# Editing a minibinder against Weissella hypoxanthine phosphoribosyltransferase

A tyrosine, set on a strand between a serine and a valine, is the landmark of this site on hypoxanthine phosphoribosyltransferase from Weissella. The binder is a 67-residue helical minibinder.

Target: MEYKLQRTVLTPEDIQAMVQRVANEINTETAGEELVVVGVMKGAYIWMADLLRAMDRPDVIMDYIDVSSYVGDHSTGHITIQRDLKTDLAGKNVLIMDEVVDSGLTLRYLKADFEQRGAKRVYIAVATDKRPEGFNGDVDVDFVGAKVPNEFLVGYGMDYNENFRNMDSVKILELLDD

Starting binder: QHRPTDLAAVRAFIDGPDRDEAWRLFLIRNLHKDLAYLNGRIRSGRATPEERRQRREVIRLIRRLRQ

Modelled complex:
Amino acid sequence: MEYKLQRTVLTPEDIQAMVQRVANEINTETAGEELVVVGVMKGAYIWMADLLRAMDRPDVIMDYIDVSSYVGDHSTGHITIQRDLKTDLAGKNVLIMDEVVDSGLTLRYLKADFEQRGAKRVYIAVATDKRPEGFNGDVDVDFVGAKVPNEFLVGYGMDYNENFRNMDSVKILELLDD
Amino acid sequence: QHRPTDLAAVRAFIDGPDRDEAWRLFLIRNLHKDLAYLNGRIRSGRATPEERRQRREVIRLIRRLRQ
């Protein structure tokens, strides 16, 4: 056995409450203007679906982007767009949805990239925020579902080897030496 | 196509004086991708002895980075 599921960090009830709260916050902040929502796939799939349904407003255009990262030579980090969004962002209010923020590097890159494409305003909503106290990775996150421990988490879009994304809770996963 | 993390770069960061939290967390995320790849190789019966050694080292480095 190479892993063990440990304590629950967010219950299904916690997630339901945070989705409704964040949906209300997004609607309040972005009222009266069309919003382009971009999910960072595959992790944002469930968070985005829940938020869009809870936001329950007609003036949303939904899209998604698939990115990957790697560590290159000389300790450089790289972000590569695997599948780009198709919506024209020029002059639009844009909301990036992602299931987790930890380093902030991917979200910082995407926010800057969308601003370069002419977005009027770029917001970020994350389901879980793993960032340590006093650290934000030079990216402000506008809407946060829950602050969570900086542990290896699975569920609600967060995976291990593509498994657990569809779990209705967030749990700590312990890796075992075999 | 999987692109493995440069483990020497990770060891150098751990052993060095740099305390960049964004970089530390970025390394952890990419090491989890390596782990998922290597576990897939083992599950399919395709893992080489080197890949099994790499898996053990990746787990060790993740634990070091989380300390």

All structures and outcomes here are computed predictions, unverified by measurement. Each mutant is made from the current lead, the best binder so far, and its edits carry forward only if it takes that place.

## 1. His32Asn

Binder His32, on helix 2, rests against target Phe152. In the model, His32Asn appears to impair binding. The mutant cannot be placed reliably, but a small amide is probably a poor substitute for a ring against phenylalanine.

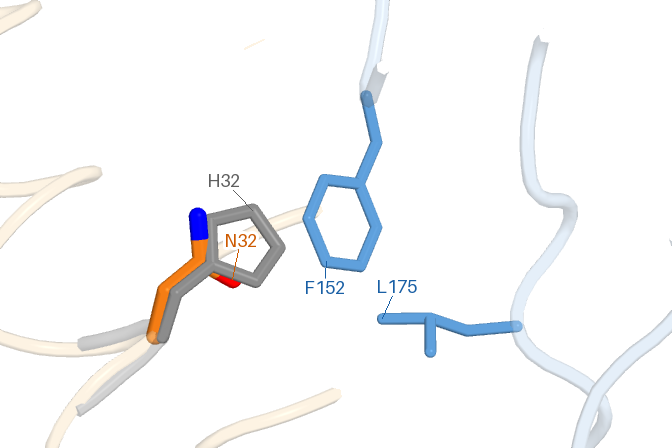
His32Asn overlaid on the earlier pose near target Phe152 and Leu175, with the old side chain gray, the new one orange and target residues blue. The close-ups each come from a single predicted structure, whose polar contacts are dashed; the text counts only contacts that most of the models share.

## 2. Glu21Asp

Binder Glu21, on helix 2, lies against target Phe135. The mutant is predicted to associate about as readily as the current lead, which stays. Aspartate still reaches Phe135, suggesting that length matters little here, although binder Ala22 loses contact with target Leu105.

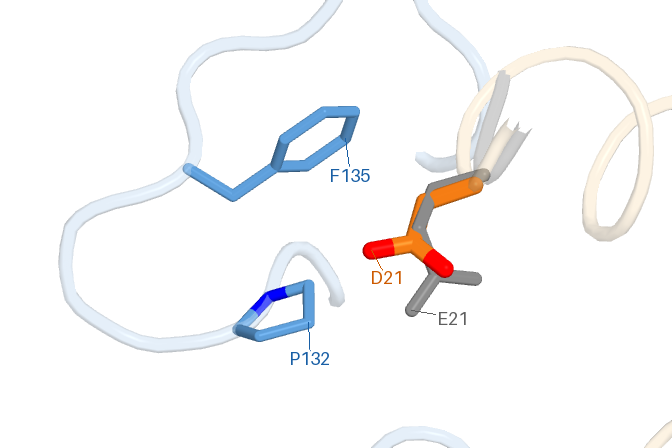
Glu21Asp beside target Pro132 and Phe135.

## 3. Phe26Ile

Binder Phe26, on helix 2, nestles among target Ser69, Tyr70, Val71, Gly77 and Leu105. With Phe26Ile, the binder is expected to bind less tightly. No dependable pose emerges. Isoleucine is also hydrophobic, so the likely loss is the ring's reach and flat shape.

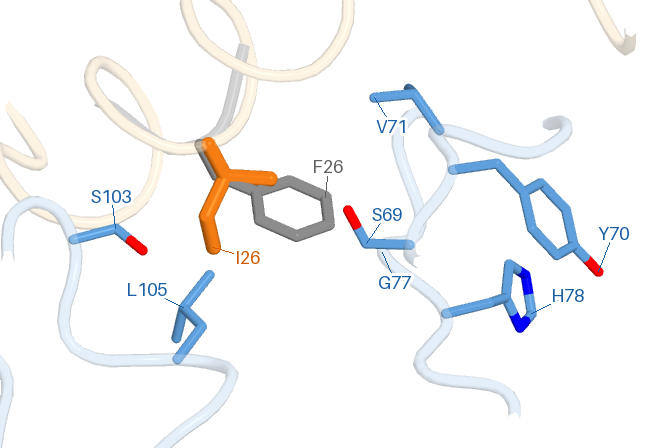
Phe26Ile overlaid on the earlier pose among target Ser69, Tyr70, Val71, Gly77 and Leu105.

## 4. Phe26Val

Valine now replaces the same binder ring, between the target's Tyr70 strand and Leu105. In the prediction, this mutant performs worse than the current lead. Its placement is also uncertain, and both results suggest that a short, branched side chain cannot fill this space.

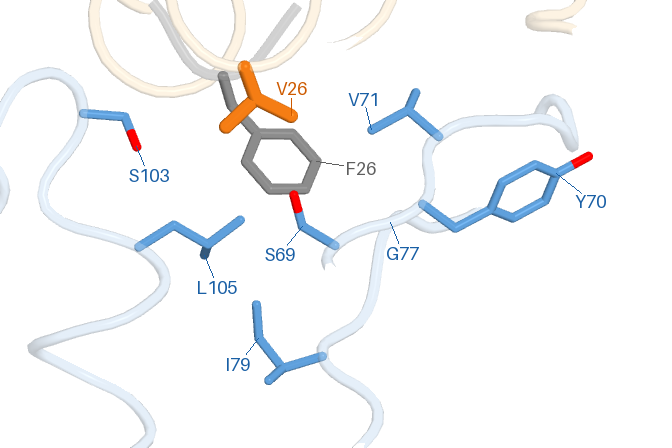
Phe26Val among target Ser69, Tyr70, Val71, Gly77 and Leu105.

## 5. Asn30Leu

Binder Asn30, on helix 2, hydrogen-bonds to target Ser69 and touches Tyr70 and Val71. According to the model, the mutant should bind more avidly, and it becomes the current lead.

Leucine gives up the hydrogen bond and lies against target Ser69 and Tyr70. Among other shifts, binder Lys33 gains a salt bridge to target Asp159, while binder Arg3 loses its hydrogen bond to target Tyr70. A nonpolar side chain probably costs less to bury against this strand, and leucine also favors a helix more than asparagine does.

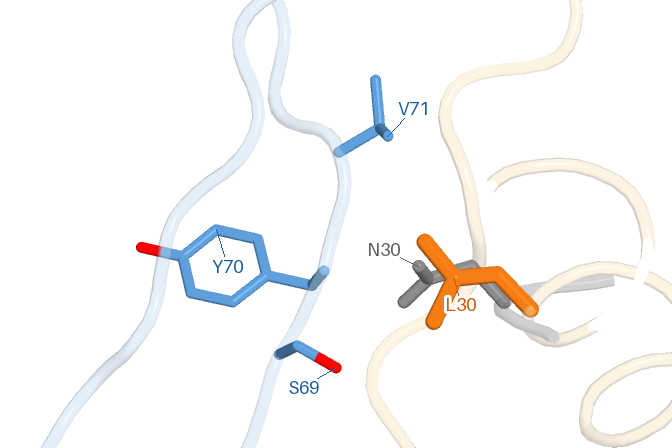
Asn30Leu against target Ser69, Tyr70 and Val71.

## 6. Lys33Arg

Binder Lys33, on helix 2, now pairs with target Asp159. Lys33Arg appears to leave predicted binding about the same and is not kept. Arginine trades the salt bridge for a hydrogen bond to the backbone of target Ser69, and binder Arg3 regains its bond to target Tyr70. These changes may balance.

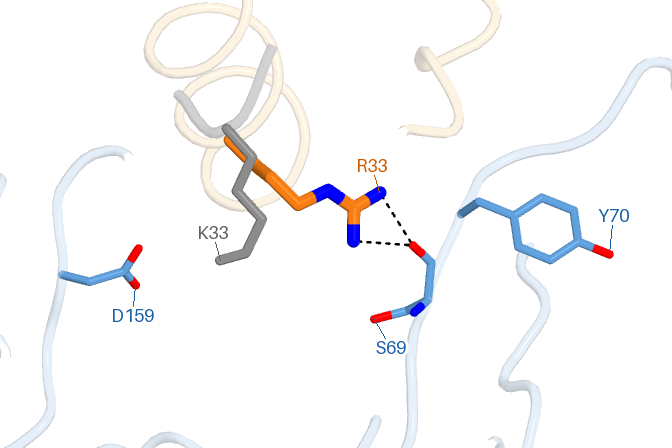
Lys33Arg with target Ser69, Tyr70 and Asp159.

## 7. Ala22Leu

Binder Ala22, on helix 2, sits against target Leu105 and Phe135. The mutant is predicted to associate far less readily than the current lead. There is no trustworthy pose to inspect, but a gap that suits a methyl group may be too tight for leucine.

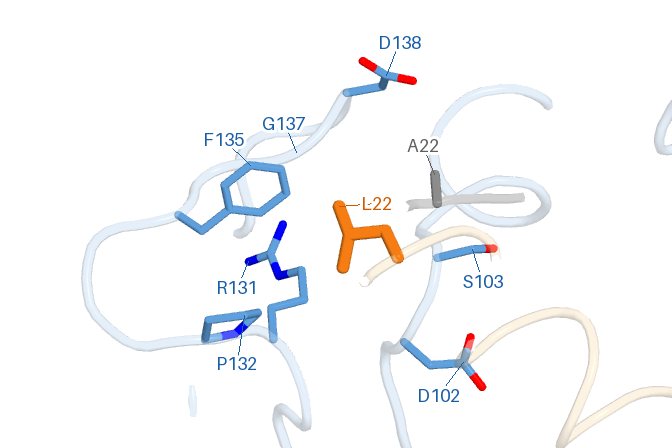
Ala22Leu near target Asp102, Ser103, Pro132 and Phe135.

## 8. Lys33Glu

This edit reverses the charge of binder Lys33, the partner of target Asp159. The binder is expected to bind less tightly. Glutamate finds no lasting contact, and contacts regained elsewhere do not compensate. Since arginine is tolerated without the salt bridge, the likely problem is negative charge near the target's aspartate.

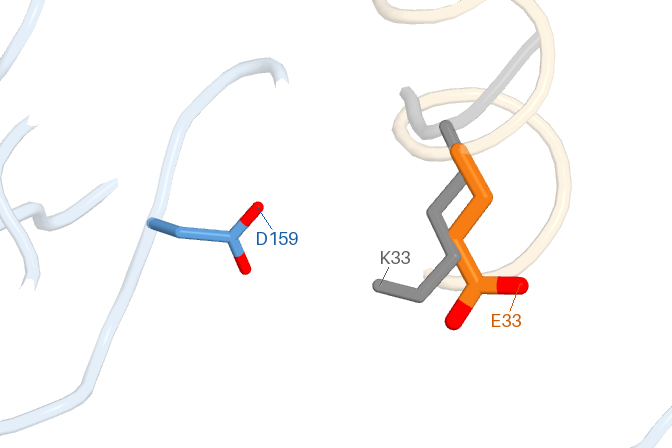
Lys33Glu near target Asp159.

## 9. His32Tyr

Tyrosine replaces the binder histidine that rests on target Phe152. In the prediction, this mutant performs better and becomes the current lead, keeping Asn30Leu.

The new ring touches both Phe152 and Leu175 of the target. The backbone of binder Ala36 gains a hydrogen bond to target Asn161, though binder Lys33 loses its salt bridge. Taken with His32Asn, this suggests that the hydrophobic patch rewards a broad aromatic surface.

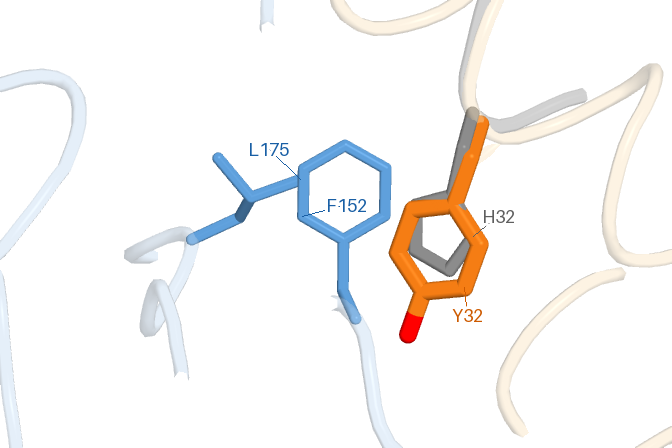
His32Tyr with target Phe152 and Leu175.

## 10. Thr5Ser

Thr5, in the binder's opening loop, touches target Val71. By the model, the mutant should bind less avidly than the current lead. Serine still touches Val71, but with one less methyl group to cover it. The distant bond from binder Ala36 to target Asn161 also disappears, so the cause is uncertain.

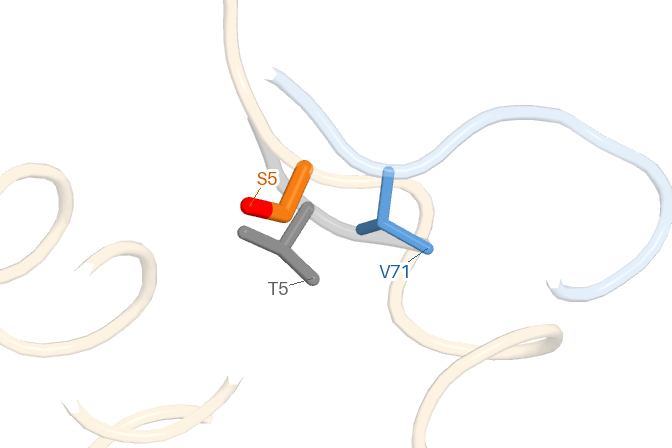
Thr5Ser beside target Val71.

## 11. Leu30Val + Arg43Gln

On binder helix 2, Leu30 now lies against target Tyr70 and Val71, and Arg43 forms a salt bridge with target Glu2. The pair appears to have little effect on predicted binding and is not kept.

Valine only grazes target Val71, and glutamine hardly reaches Glu2. New contacts, from binder Phe26 to target Tyr70 and binder Arg63 to target Asp178, may compensate, but the two edits cannot be judged separately.

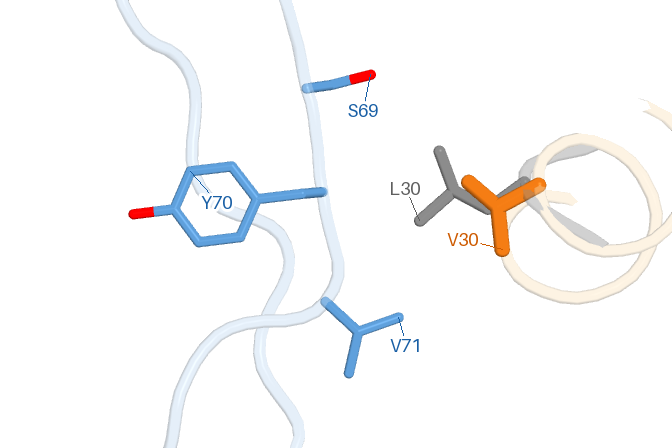
Leu30Val with target Ser69, Tyr70 and Val71.

## 12. Arg63Asn

Binder Arg63, on helix 3, just brushes target Asp177. The mutant is predicted to associate less readily than the current lead. Asparagine makes no stable contact, and the losses elsewhere include the salt bridge from binder Arg66 to target Glu151. Even a loosely placed positive charge may help near the target's acidic tail.

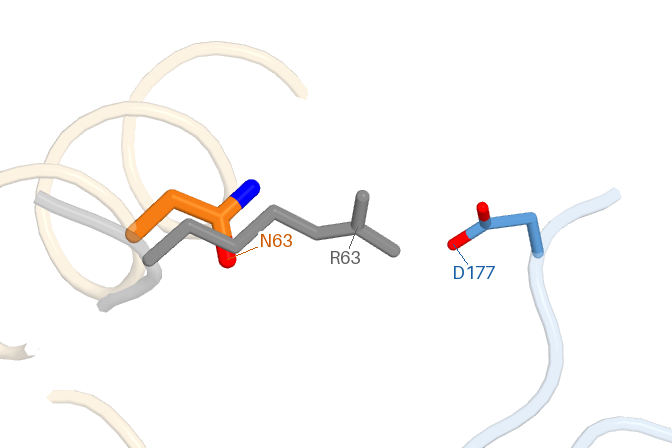
Arg63Asn near target Asp177.

## 13. Ile59Glu

Binder Ile59, on helix 3, has no persistent contact with the target. With Ile59Glu, the binder is expected to bind less tightly. Glutamate lands near target Asp177, and binder Arg55 loses its salt bridge to target Asp178. Repulsion from the acidic tail is a plausible cause.

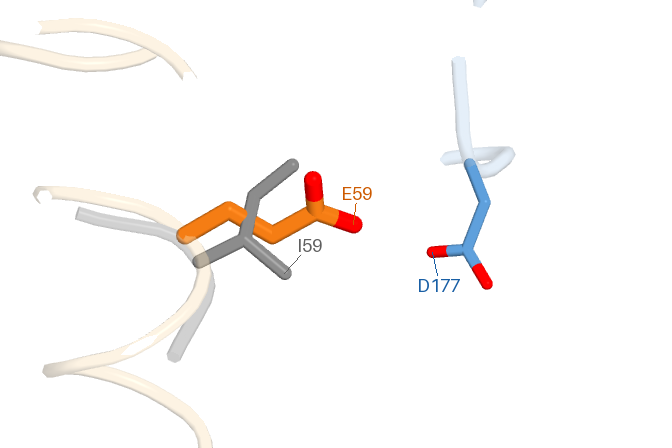
Ile59Glu near target Asp177.

## 14. Glu21Val

This edit makes binder position 21, against target Phe135, nonpolar. In the prediction, the mutant performs on par with the current lead, which stays. Valine touches Phe135 as both acids do, so this contact seems not to depend on charge.

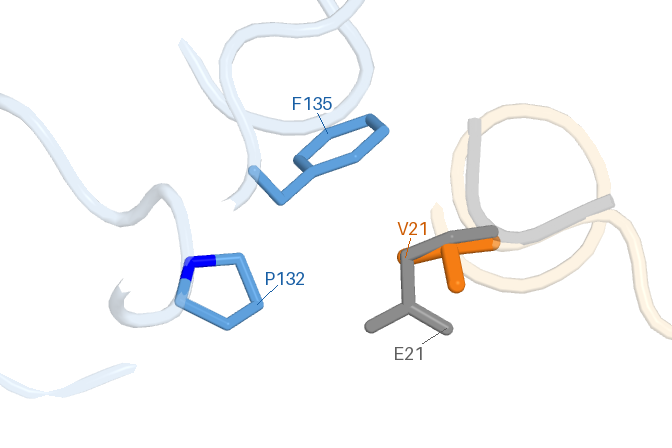
Glu21Val beside target Pro132 and Phe135.

## 15. Trp23Met + Leu35Ala

On binder helix 2, Trp23 covers target Val71, Thr76, Gly77 and Leu105, while Leu35 touches target Leu175. According to the model, the mutant should bind more avidly. It becomes the current lead, keeping Asn30Leu and His32Tyr.

Methionine retains only target Thr76, and alanine still reaches Leu175. Binder Ala9, on helix 1, now touches target Val71 and makes a backbone hydrogen bond to Ser75, though binder Arg43 loses its salt bridge. Less bulk may let the binder settle closer, but neither edit can be credited alone.

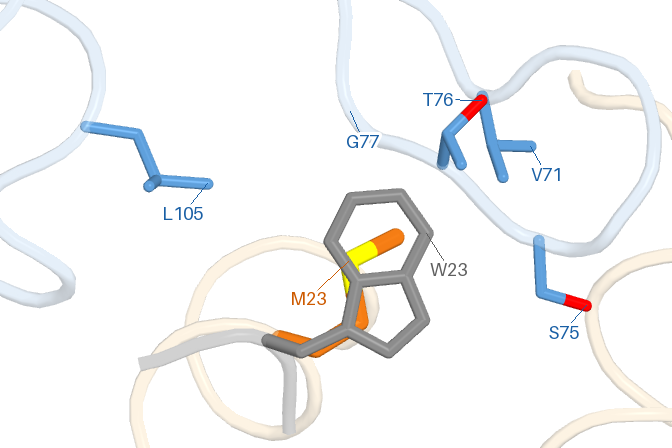
Trp23Met with target Val71, Ser75, Thr76, Gly77 and Leu105.

## 16. Asn39Phe + Arg63Lys

Binder Asn39, on helix 2, touches target Glu2 and hydrogen-bonds to Tyr160. Binder Arg63 now forms a salt bridge with target Asp177. The mutant is predicted to associate less readily than the current lead.

Lysine preserves the bridge, while phenylalanine lies against target Glu2, Tyr3 and Tyr160 without the hydrogen bond. That loss may matter, though this mutant cannot separate the edits.

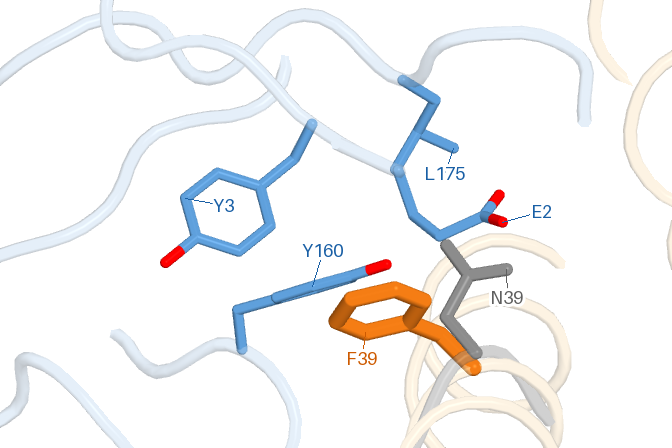
Asn39Phe in the paired mutant, with target Glu2, Tyr3, Tyr160 and Leu175.

## 17. Asn39Phe

Here only binder Asn39, the hydrogen-bond partner of target Tyr160, changes. The binder is expected to bind less tightly, so this edit is enough to do harm.

The ring makes the same contacts as before. Again binder Lys33 loses target Asp159, and binder Ala35 loses target Leu175. The added bulk probably disturbs nearby contacts as well as removing the hydrogen bond.

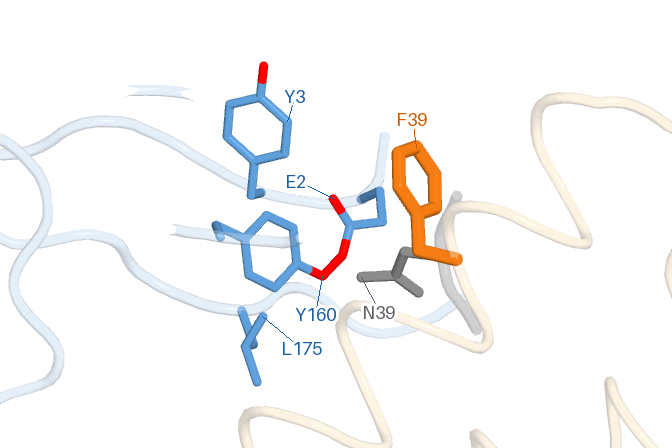
Asn39Phe with target Glu2, Tyr3, Tyr160 and Leu175.

## 18. Ala36Leu

Binder Ala36, on helix 2, sits against target Tyr160 and Asn161. In the prediction, the mutant performs far worse than the current lead.

Leucine reaches target Phe152, Tyr160 and Leu175, and its backbone bonds to Asn161. However, binder Lys33, Ala35 and Asn39 lose their respective links to target Asp159, Leu175 and Tyr160. The larger side chain likely props the helix away, gaining contacts at its neighbors' expense.

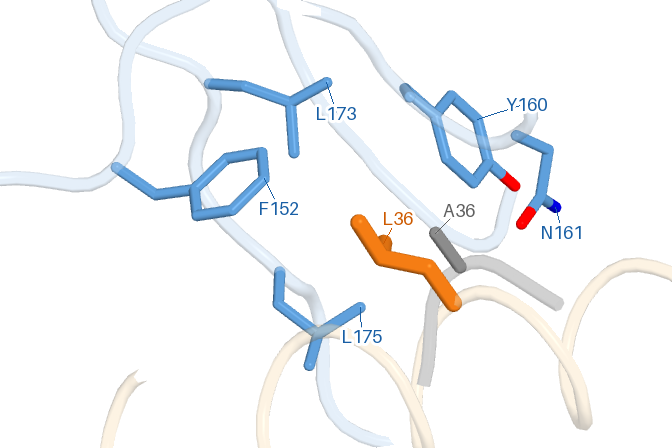
Ala36Leu among target Phe152, Tyr160, Asn161 and Leu175.

## The final design

The best design is mutant 15, carrying Trp23Met + Asn30Leu + His32Tyr + Leu35Ala. It is predicted to bind far better than the starting binder, and its interface is modelled with confidence.

Final binder: QHRPTDLAAVRAFIDGPDRDEAMRLFLIRLLYKDAAYLNGRIRSGRATPEERRQRREVIRLIRRLRQ

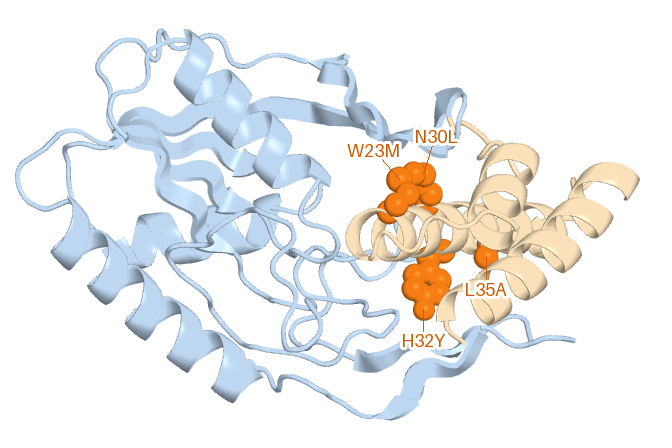
The final complex, with the target pale blue, the binder pale orange and side chains that differ from the start as orange spheres.

## What this target wants

The predictions favor an interface carried by binder helix 2. They prefer phenylalanine at position 26, between target Tyr70 and Leu105, and tyrosine at 32, across target Phe152 and Leu175. Position 30 suits a nonpolar side chain, 33 a positive one near target Asp159, and 39 an asparagine that bonds to target Tyr160. Methionine at 23 and alanine at 35 are favored as a pair, while 21 is tolerant. Outside this helix, threonine is preferred to serine at 5, and arginine at 63 suits the target's acidic tail.

Above all, the predictions argue against bulk at binder positions 22 and 36, where alanine fares far better than leucine. They also disfavor removing the rings at 26 and 32, placing phenylalanine at 39, and adding negative charge at 33 or 59.